User: I want to understand what makes a nanobody better against one particular target. What is the target, and where does the nanobody sit? These are the starting sequences.

Target: MMWKVCDEFKIPIMVHTGTGIPFSLPAHCIGRAKQFPNVKCIFAHSGMILGAGEVFLAADECSNIYMDTSWTAAHHIEHMVKHYGAKRVMFAGDEASNIPSELAKYNTIDLTEEEWQWCMGRAANEVFRLGLQF
Starting nanobody: QVQLVESGGGLVQAGGSLRLSCAASGSTDSIAFAGWYRQAPGKQRDFLAVIDDQQKATYADSVKGRFTISRDNAKNTAYLQMNSLKVEDTAVYYCAAFWDELNLFVYWGQGTQVTVSS

A model of the two together, with the target as the first chain:
């Protein structure tokens, strides 16, 4: 079972979230996240807009939920940072052609320099233990 | 481990040119894209250019025709050639790298100052 293996080896788990197949519904992860509180769980795409409410429910319930903001609306990104902290929020491009527009979303919201720095690499660096210098 | 080191910044007169370099060291075989951003004092960060591993580049409209991004995959280095510089190009210039394995997460360099004087 993937969650138990991630817990045993101290590695994070990424769950692709959104509506439709093959994406997971964010709220379906709450039970597992509570059962394995030391496993950092990243919601890829943070519900793809329509599932954002379930992301917020999960993030409220579980401090080990992290949010990848690819395909996420700019106002949802701002909400995530301000309510859950920038350390739980990370930029992702998902698709090469989306990199300019994904980055532009961050210019439209009110983030401090420190919050921006966390979203733009520091959070991913800590979660994935990449050893990058900031 | 990857480190990004920008170089080539400095003071230049309007109309002049500069070439910025961003050297990546460490395990770099997964870098799918390299890009350049800038931030002027009191301004938000501006996208300038991004280039993929097949040398396909995309530019912001504000710099098209004046700036050219390139990359040397053998040296793990991206370049930004800046021509016809204007005072409004004064900013800290940052390079960025994007990794396929981690859903194209981004890692930024420390930045290099470019100052264009009239």
């Amino acid at each position: 079972m993937m969650w138990k293996v991630c817990d045993e080896f101290k590695i994070p788990i990424m769950v692709h979230t959104g509506t439709g197949i093959p994406f997971s519904l964010p709220a379906h992860c709450i039970g597992r996240a509570k059962q394995f509180p030391n496993v950092k769980c990243i919601f890829a795409h943070s519900g793809m807009i329509l599932g954002a409410g379930e992301v917020f429910l999960a993030a409220d319930e579980c401090s080990n939920i992290y949010m990848d903001t690819s395909w996420t609306a700019a106002h949802h990104i701002e909400h995530m940072v301000k309510h859950y902290g920038a350390k739980r929020v990370m930029f992702a491009g998902d698709e090469a052609s989306n990199i300019p527009s994904e980055l532009a979303k961050y210019n439209t919201i009110d983030l401090t320099e420190e919050e921006w720095q966390w979203c733009m690499g520091r959070a991913a660096n800590e979660v994935f233990r990449l050893g990058l210098q900031f | 481990q990857v480190q990004l080191v920008e170089s080539g910044g400095g003071l230049v007169q309007a109309g002049g040119s500069l070439r910025l370099s961003c050297a990546a060291s460490g395990s770099t075989d997964s870098i799918a894209f390299a890009g350049w951003y800038r931030q002027a004092p009191g301004k938000q960060r501006d996208f300038l250019a991004v280039i993929d591993d097949q040398q396909k580049a995309t530019y912001a409209d504000s710099v098209k025709g004046r700036f050219t991004i390139s990359r040397d995959n053998a040296k793990n280095t991206a370049y930004l050639q800046m021509n016809s510089l204007k005072v409004e190009d004064t900013a800290v210039y940052y390079c960025a790298a994007f990794w396929d394995e981690l859903n194209l997460f981004v890692y930024w360099g420390q930045g290099t100052q470019v100052t264009v004087s009239s």

Advisor: The target is a bacterial amidohydrolase-related domain-containing protein, possibly one domain of a longer chain. Everything here about structure and binding is a computed estimate that seems reasonable, not a laboratory measurement. Residues are numbered sequentially along each chain.

The site combines helices and loops. Its centre is largely nonpolar, with target Met90, Phe91, Ile99, Leu103, Met120, Phe128, Leu130 and Leu132; Asp94, Glu95, Asn107 and Glu113 add polarity and charge. In the starting model, CDR3 covers much of the nonpolar surface, and binder Arg45, in the framework, forms a salt bridge with target Glu113.

User: Take p.Val50Ile/Glu101Phe, in CDR2 and CDR3. How does that mutant fare?

Advisor: Predicted binding is essentially unchanged, so the starting design remains the current lead. Val50 only grazes target Pro100, while Ile50 rests against Ile99. Glu101 has no steady contact, and Phe101 reaches Phe128 and Leu130. Against these gains, binder Asn103 loses its hydrogen bond to target Ser70. That loss may offset the added nonpolar contact.

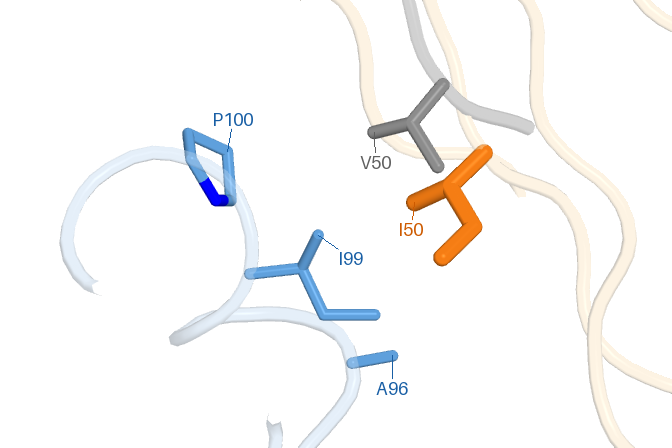
Close-up of p.Val50Ile, with the old side chain gray, the new one orange and target residues Ala96, Ile99 and Pro100 blue. Here and below, any dashes link polar atoms that lie close in one sampled model; the description keeps to bonds found in a majority of the models.

User: What about p.Asn103Lys/Val106Ile, both in CDR3?

Advisor: This mutant is also predicted to bind about as well as the current lead, which stays in place. Asn103 hydrogen-bonds to target Asp68 and Ser70, touches Ala92 and Asp94, and pairs through its backbone with Gly93 and Asp94. Lys103 keeps only the Gly93 backbone bond and the Asp94 contact. Val106 lies against Phe91 and Met120; Ile106 turns to Leu130 and Leu132. Binder Leu104 also loses its backbone bond with Gly93. Lysine's positive charge suits Asp94, which may compensate for some of the lost bonds.

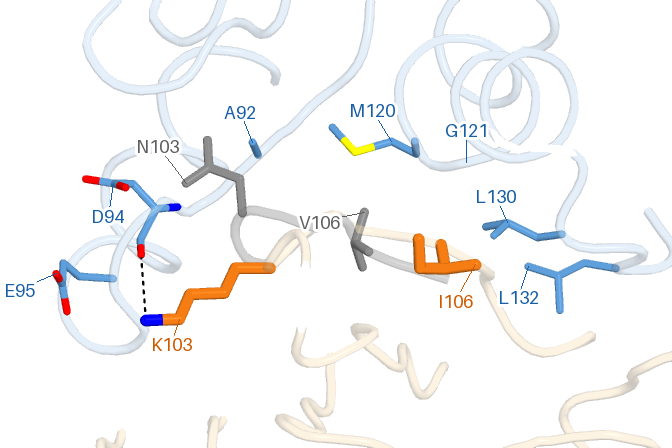
Close-up of p.Asn103Lys/Val106Ile beside target residues Ala92, Asp94, Glu95, Met120, Gly121, Leu130 and Leu132.

User: And p.Phe98Gln/Val106Ile, again in CDR3?

Advisor: The pair is predicted to impair binding, and the current lead is kept. Phe98 sits against target Phe91, Ile99 and Leu103, while Val106 meets Phe91 and Met120. The model cannot place this mutant reliably, so its new contacts are unknown. A likely reason is that glutamine puts a polar group where the surroundings are nonpolar, though the two substitutions are not separated here.

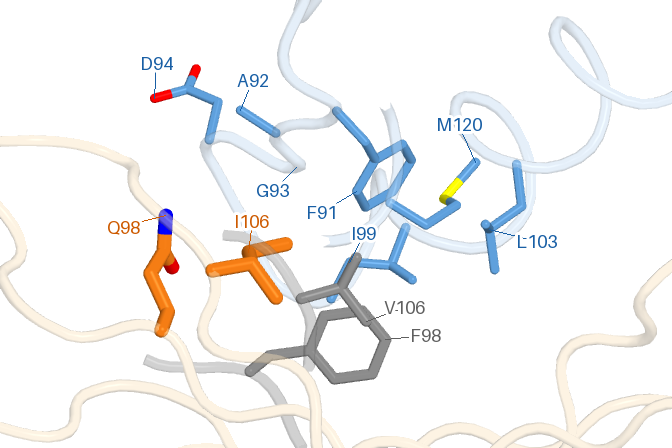
Close-up of p.Phe98Gln/Val106Ile with target residues Phe91, Ala92, Gly93, Asp94, Ile99, Leu103 and Met120.

User: How does p.Leu102Met/Phe105Leu, in CDR3, compare?

Advisor: Predicted binding is about the same, and the current lead does not change. The whole pose shifts, though. Leu102 contacts target Phe128 and Leu130, whereas Met102 contacts Met14. Phe105 covers Ala124, Leu130 and Leu132; Leu105 instead meets Phe91 and Met120 and gains a backbone bond with Phe91. Binder Leu104 picks up Met90 and Phe128, but Asn103 gives up its bonds to Asp68 and Ser70 for one to the backbone of Asp94. All the swapped side chains are nonpolar, which may be why the rearrangement costs little.

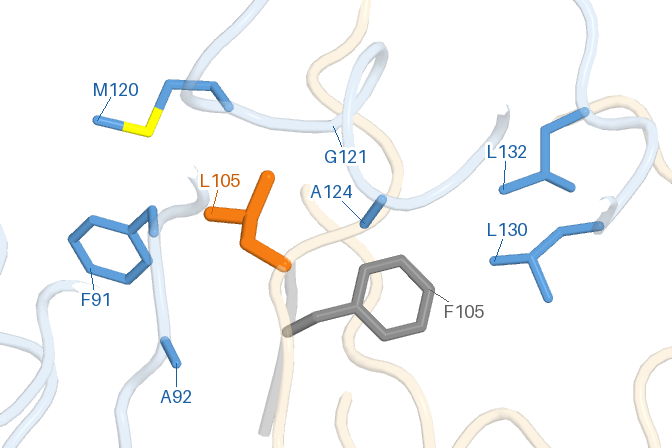
Close-up of p.Phe105Leu near target residues Phe91, Ala92, Met120, Gly121, Ala124, Leu130 and Leu132.

User: What does p.Phe98Ile/Leu104Arg do in CDR3?

Advisor: It is predicted to bind more weakly than the current lead, which stays. Phe98 has the nonpolar contacts described earlier. Leu104 touches target Gly93, Asp94, Glu95 and Ile99 and shares a backbone bond with Gly93. No dependable pose emerges for the mutant. Arginine's charge may fit poorly beside Ile99, despite the nearby acids, but the joint test cannot say which substitution does the harm.

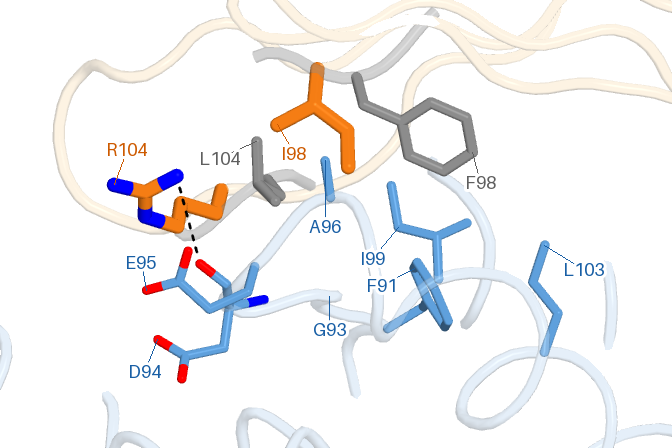
Close-up of p.Phe98Ile/Leu104Arg with target residues Phe91, Gly93, Asp94, Glu95, Ala96, Ile99 and Leu103.

User: Consider p.Tyr107Thr alone, near the end of CDR3.

Advisor: That substitution is expected to hurt badly, so the current lead stands. Tyr107 lies against target Leu132, Gln133 and Phe134, and its side chain hydrogen-bonds to the backbone of Gln133. Thr107 has no trustworthy placement. Threonine is much smaller and lacks the aromatic ring, so it probably cannot cover the same surface.

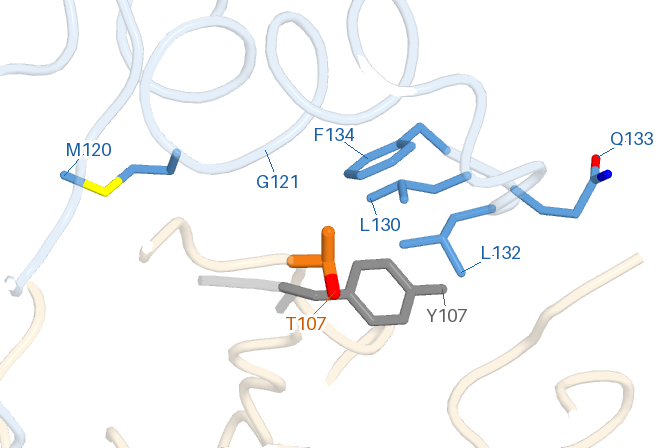
Close-up of p.Tyr107Thr beside target residues Met120, Gly121, Leu130, Leu132, Gln133 and Phe134.

User: Is p.Phe98Tyr any different from the other substitutions at that position?

Advisor: No: predicted binding is reduced again, and the current lead holds. Here Phe98 is changed alone, so the loss belongs to this position. Phenylalanine contacts target Phe91, Ile99 and Leu103; the tyrosine mutant lacks a reliable pose. Tyrosine keeps the ring but adds a polar hydroxyl, which may be unwelcome among those nonpolar neighbours.

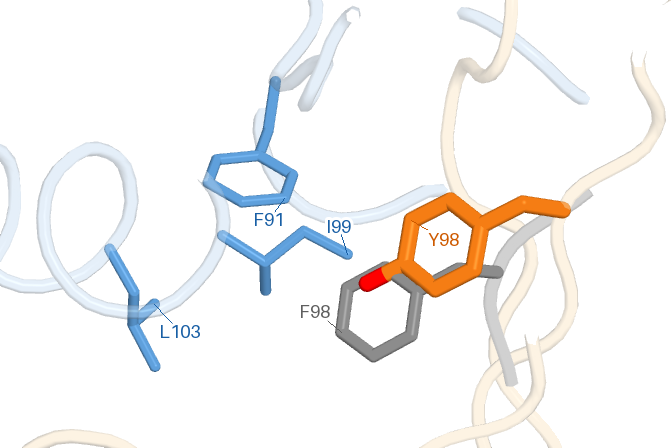
Close-up of p.Phe98Tyr with target residues Phe91, Ile99 and Leu103.

User: Next, p.Phe33Val/Phe105Gly/Tyr107Asn, spanning CDR1 and CDR3?

Advisor: The triple mutant is predicted to impair binding and is not carried forward. Phe33 touches target Ala96 and Ile99, Phe105 covers Ala124, Leu130 and Leu132, and Tyr107 holds Leu132, Gln133 and Phe134. The model offers no firm pose for the replacements. All three are smaller, so lost coverage is a plausible cause, but the blame cannot be divided among them.

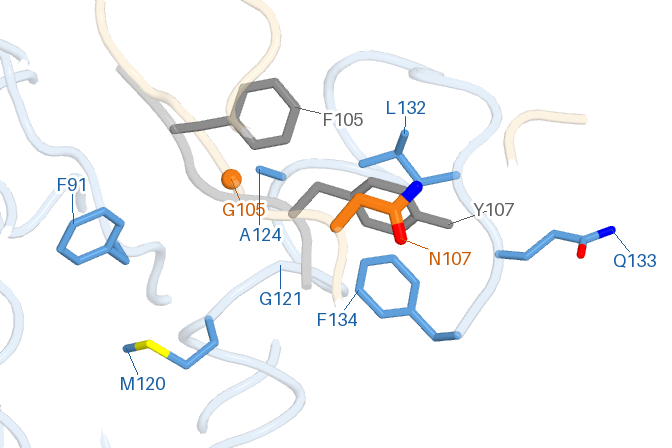
Close-up of p.Phe105Gly/Tyr107Asn near target residues Phe91, Met120, Gly121, Ala124, Leu132, Gln133 and Phe134.

User: How about p.Ala32Pro/Trp99Leu/Glu101Phe, in CDR1 and CDR3?

Advisor: This mutant is predicted to improve binding and becomes the current lead. None of the three original residues has a steady target contact. Pro32 still has none, while Leu99 and Phe101 make only slight contact with target Leu130. The larger change is at unmutated Phe105, which leaves Leu130 and Leu132 for Met14, Met90 and Ala92. Asn103 loses its bond to Ser70. The resettled Phe105 may contribute, but no single substitution can be credited.

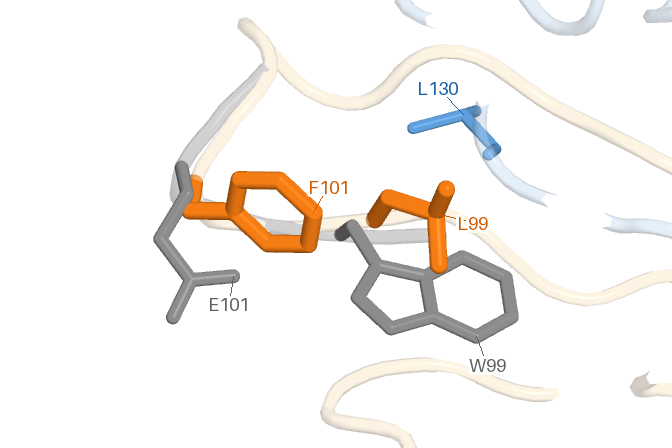
Close-up of p.Trp99Leu/Glu101Phe with target residue Leu130.

User: Starting from that lead, what happens with p.Leu102Trp/Asn103Gly/Phe105Leu?

Advisor: It is predicted to bind far more weakly, so the current lead is retained. Before the change, Leu102 contacts target Phe128 and Leu130. Asn103 bonds to Asp68 and pairs with the backbone of Gly93 and Asp94, while Phe105 spans Met14, Met90, Phe91, Ala92, Ala124 and Phe128. The mutant has no dependable pose. Glycine removes the side chain that bonds to Asp68, which may be part of the problem; the three effects remain entangled.

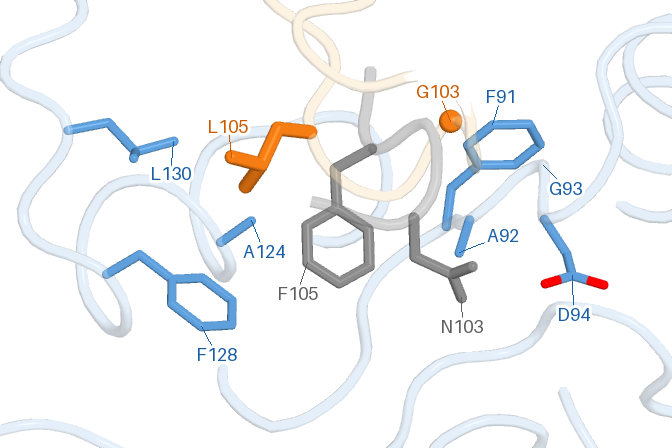
Close-up of p.Asn103Gly/Phe105Leu, laid onto the earlier design's pose, with target residues Phe91, Ala92, Gly93, Asp94, Ala124, Phe128 and Leu130.

User: And p.Val50Ile/Phe105Met, in CDR2 and CDR3?

Advisor: Predicted binding is improved, and this mutant is the current lead from here on. Residue 50 grazes target Ile99 before and after. Met105 keeps Phe91, gains Met120 and forms a backbone bond with Phe91, but gives up Phe105's other contacts. Phe98 also loses Leu103. Methionine remains nonpolar, as this surface seems to require. Still, p.Phe105Leu made similar contacts in an earlier mutant without a gain, so the contacts do not fully explain the result.

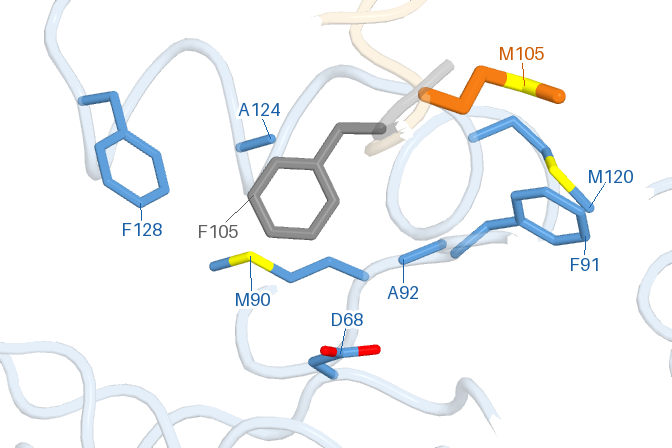
Close-up of p.Phe105Met beside target residues Asp68, Met90, Phe91, Ala92, Met120, Ala124 and Phe128.

User: What if Phe33 in CDR1 loses its side chain, as p.Phe33Gly?

Advisor: The substitution is expected to help, and it is carried forward as the current lead. Phe33 is now only lightly in contact with target Ala96, and Gly33 touches nothing steadily. Around it, binder Tyr37 and Ile50 gain contact with Ile99, and Thr58 gains Ala96, while Phe98 loses Ile99. Removing a bulky ring may let these neighbours settle closer.

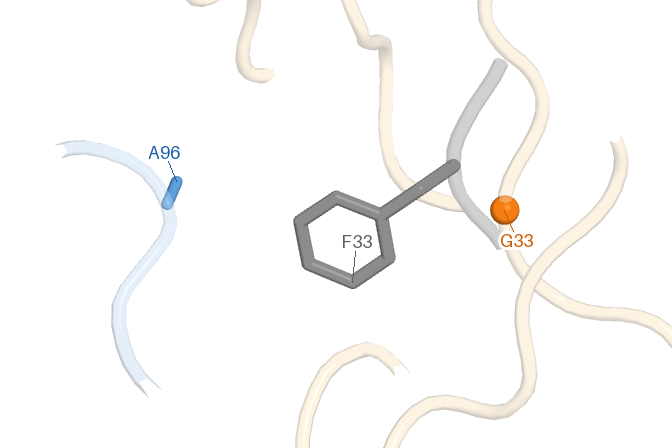
Close-up of p.Phe33Gly with target residue Ala96.

User: Does p.Leu102Phe, in CDR3, change the picture?

Advisor: It is predicted to impair binding severely, leaving the current lead as it was. Leu102 touches target Met14 and pairs through its backbone with Gly93 and Asp94. Phe102 keeps all of this and even adds Phe128. Elsewhere, binder Val2 loses backbone bonds with Gly131 and Gln133, and Tyr37 loses Ile99. The larger ring may disturb the fit, but these contacts do not clearly account for so large a drop.

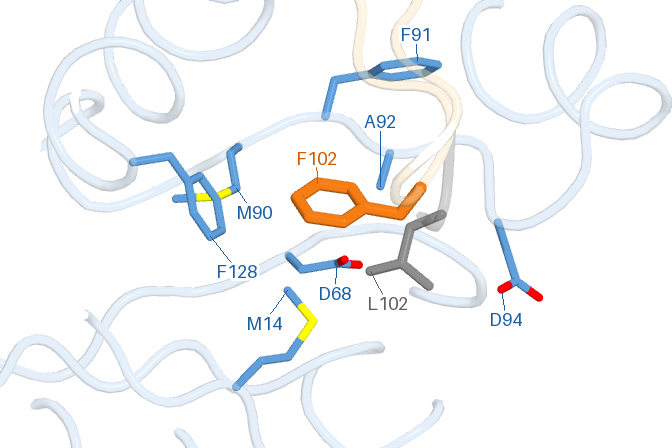
Close-up of p.Leu102Phe near target residues Met14, Asp68, Met90, Phe91, Ala92, Asp94 and Phe128.

User: Now p.Asn103Tyr, next door in CDR3?

Advisor: This mutant is predicted to bind more tightly and replaces the current lead. Asn103 has a backbone bond with target Gly93, and its side chain bonds to the backbone of Asp94. Tyr103 keeps the first, loses the second, and spreads over Asp94, Glu95, Ala96 and Ile99. Phe101 loses Phe128. The larger aromatic side chain probably gains more by covering surface than it gives up in the lost bond.

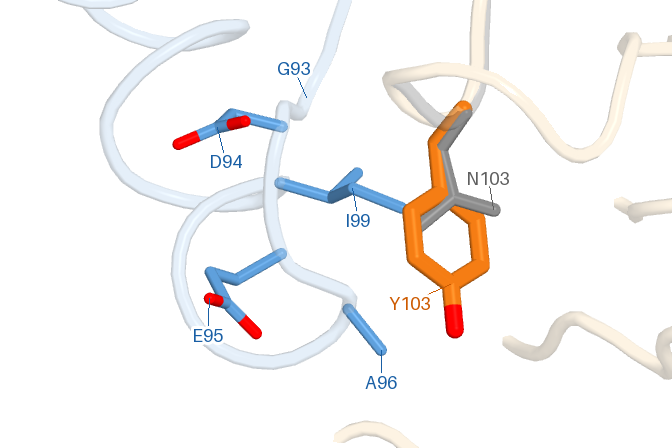
Close-up of p.Asn103Tyr with target residues Gly93, Asp94, Glu95, Ala96 and Ile99.

User: What about p.Asp53Ser, in CDR2?

Advisor: Predicted binding is improved, and the mutant becomes the current lead. Neither Asp53 nor Ser53 has a steady target contact, and no other contact changes. The substitution removes a negative charge, but the contacts give no explanation for the gain.

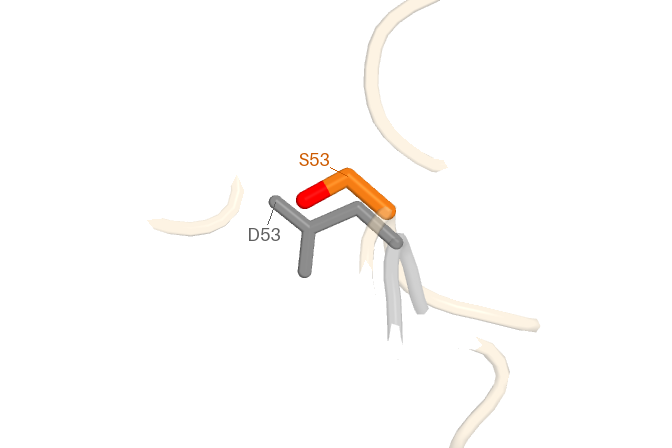
Close-up of p.Asp53Ser, where no target residue is close enough to be drawn.

User: Which design is the overall best, then?

Advisor: The p.Asp53Ser mutant, which also carries every substitution kept before it. It is predicted to bind far more tightly than the starting design.

Final nanobody: QVQLVESGGGLVQAGGSLRLSCAASGSTDSIPGAGWYRQAPGKQRDFLAIIDSQQKATYADSVKGRFTISRDNAKNTAYLQMNSLKVEDTAVYYCAAFLDFLYLMVYWGQGTQVTVSS

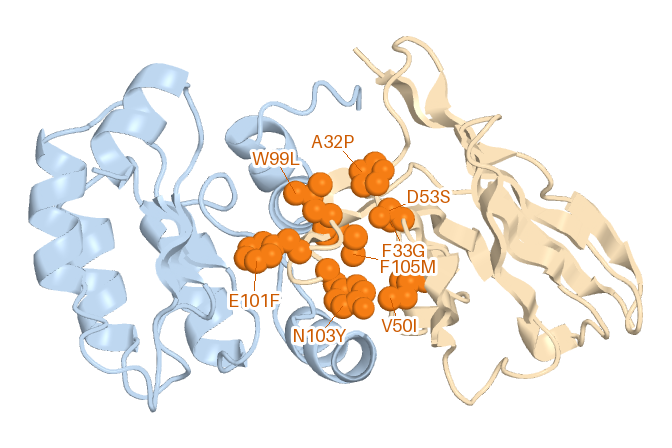
The whole final complex, with the target pale blue, the binder pale orange and the side chains that differ from the start shown as orange spheres.

User: What does this target want from a binder?

Advisor: The predictions favor a largely nonpolar CDR3 with a few well-placed aromatics. Position 103 does best with tyrosine, lying over target Asp94, Glu95, Ala96 and Ile99. Position 107 also favors tyrosine, against Phe134 in the final model; threonine there is strongly disfavored. Position 102 favors leucine: phenylalanine is sharply worse, while methionine was neutral alongside another change.

Position 105 suits methionine, near Phe91 and Met120, though its gain came together with p.Val50Ile. At 98, the starting design favors phenylalanine over tyrosine; in the final model that residue has no listed contact, so its role there is less certain. Leu104 lies among Met90, Ala92, Ala124 and Phe128, a poor setting for charge, although arginine was tried only in a pair.

Outside CDR3, glycine at 33 is favored over phenylalanine, and Ile50 meets Ala96 and Ile99. Arg45 keeps its salt bridge with Glu113 and is worth preserving, though no variant tests it. Ser53 is favored for reasons the contacts do not show. The main things to avoid are a shrunken side chain at 107, added bulk at 102 and polar groups at 98.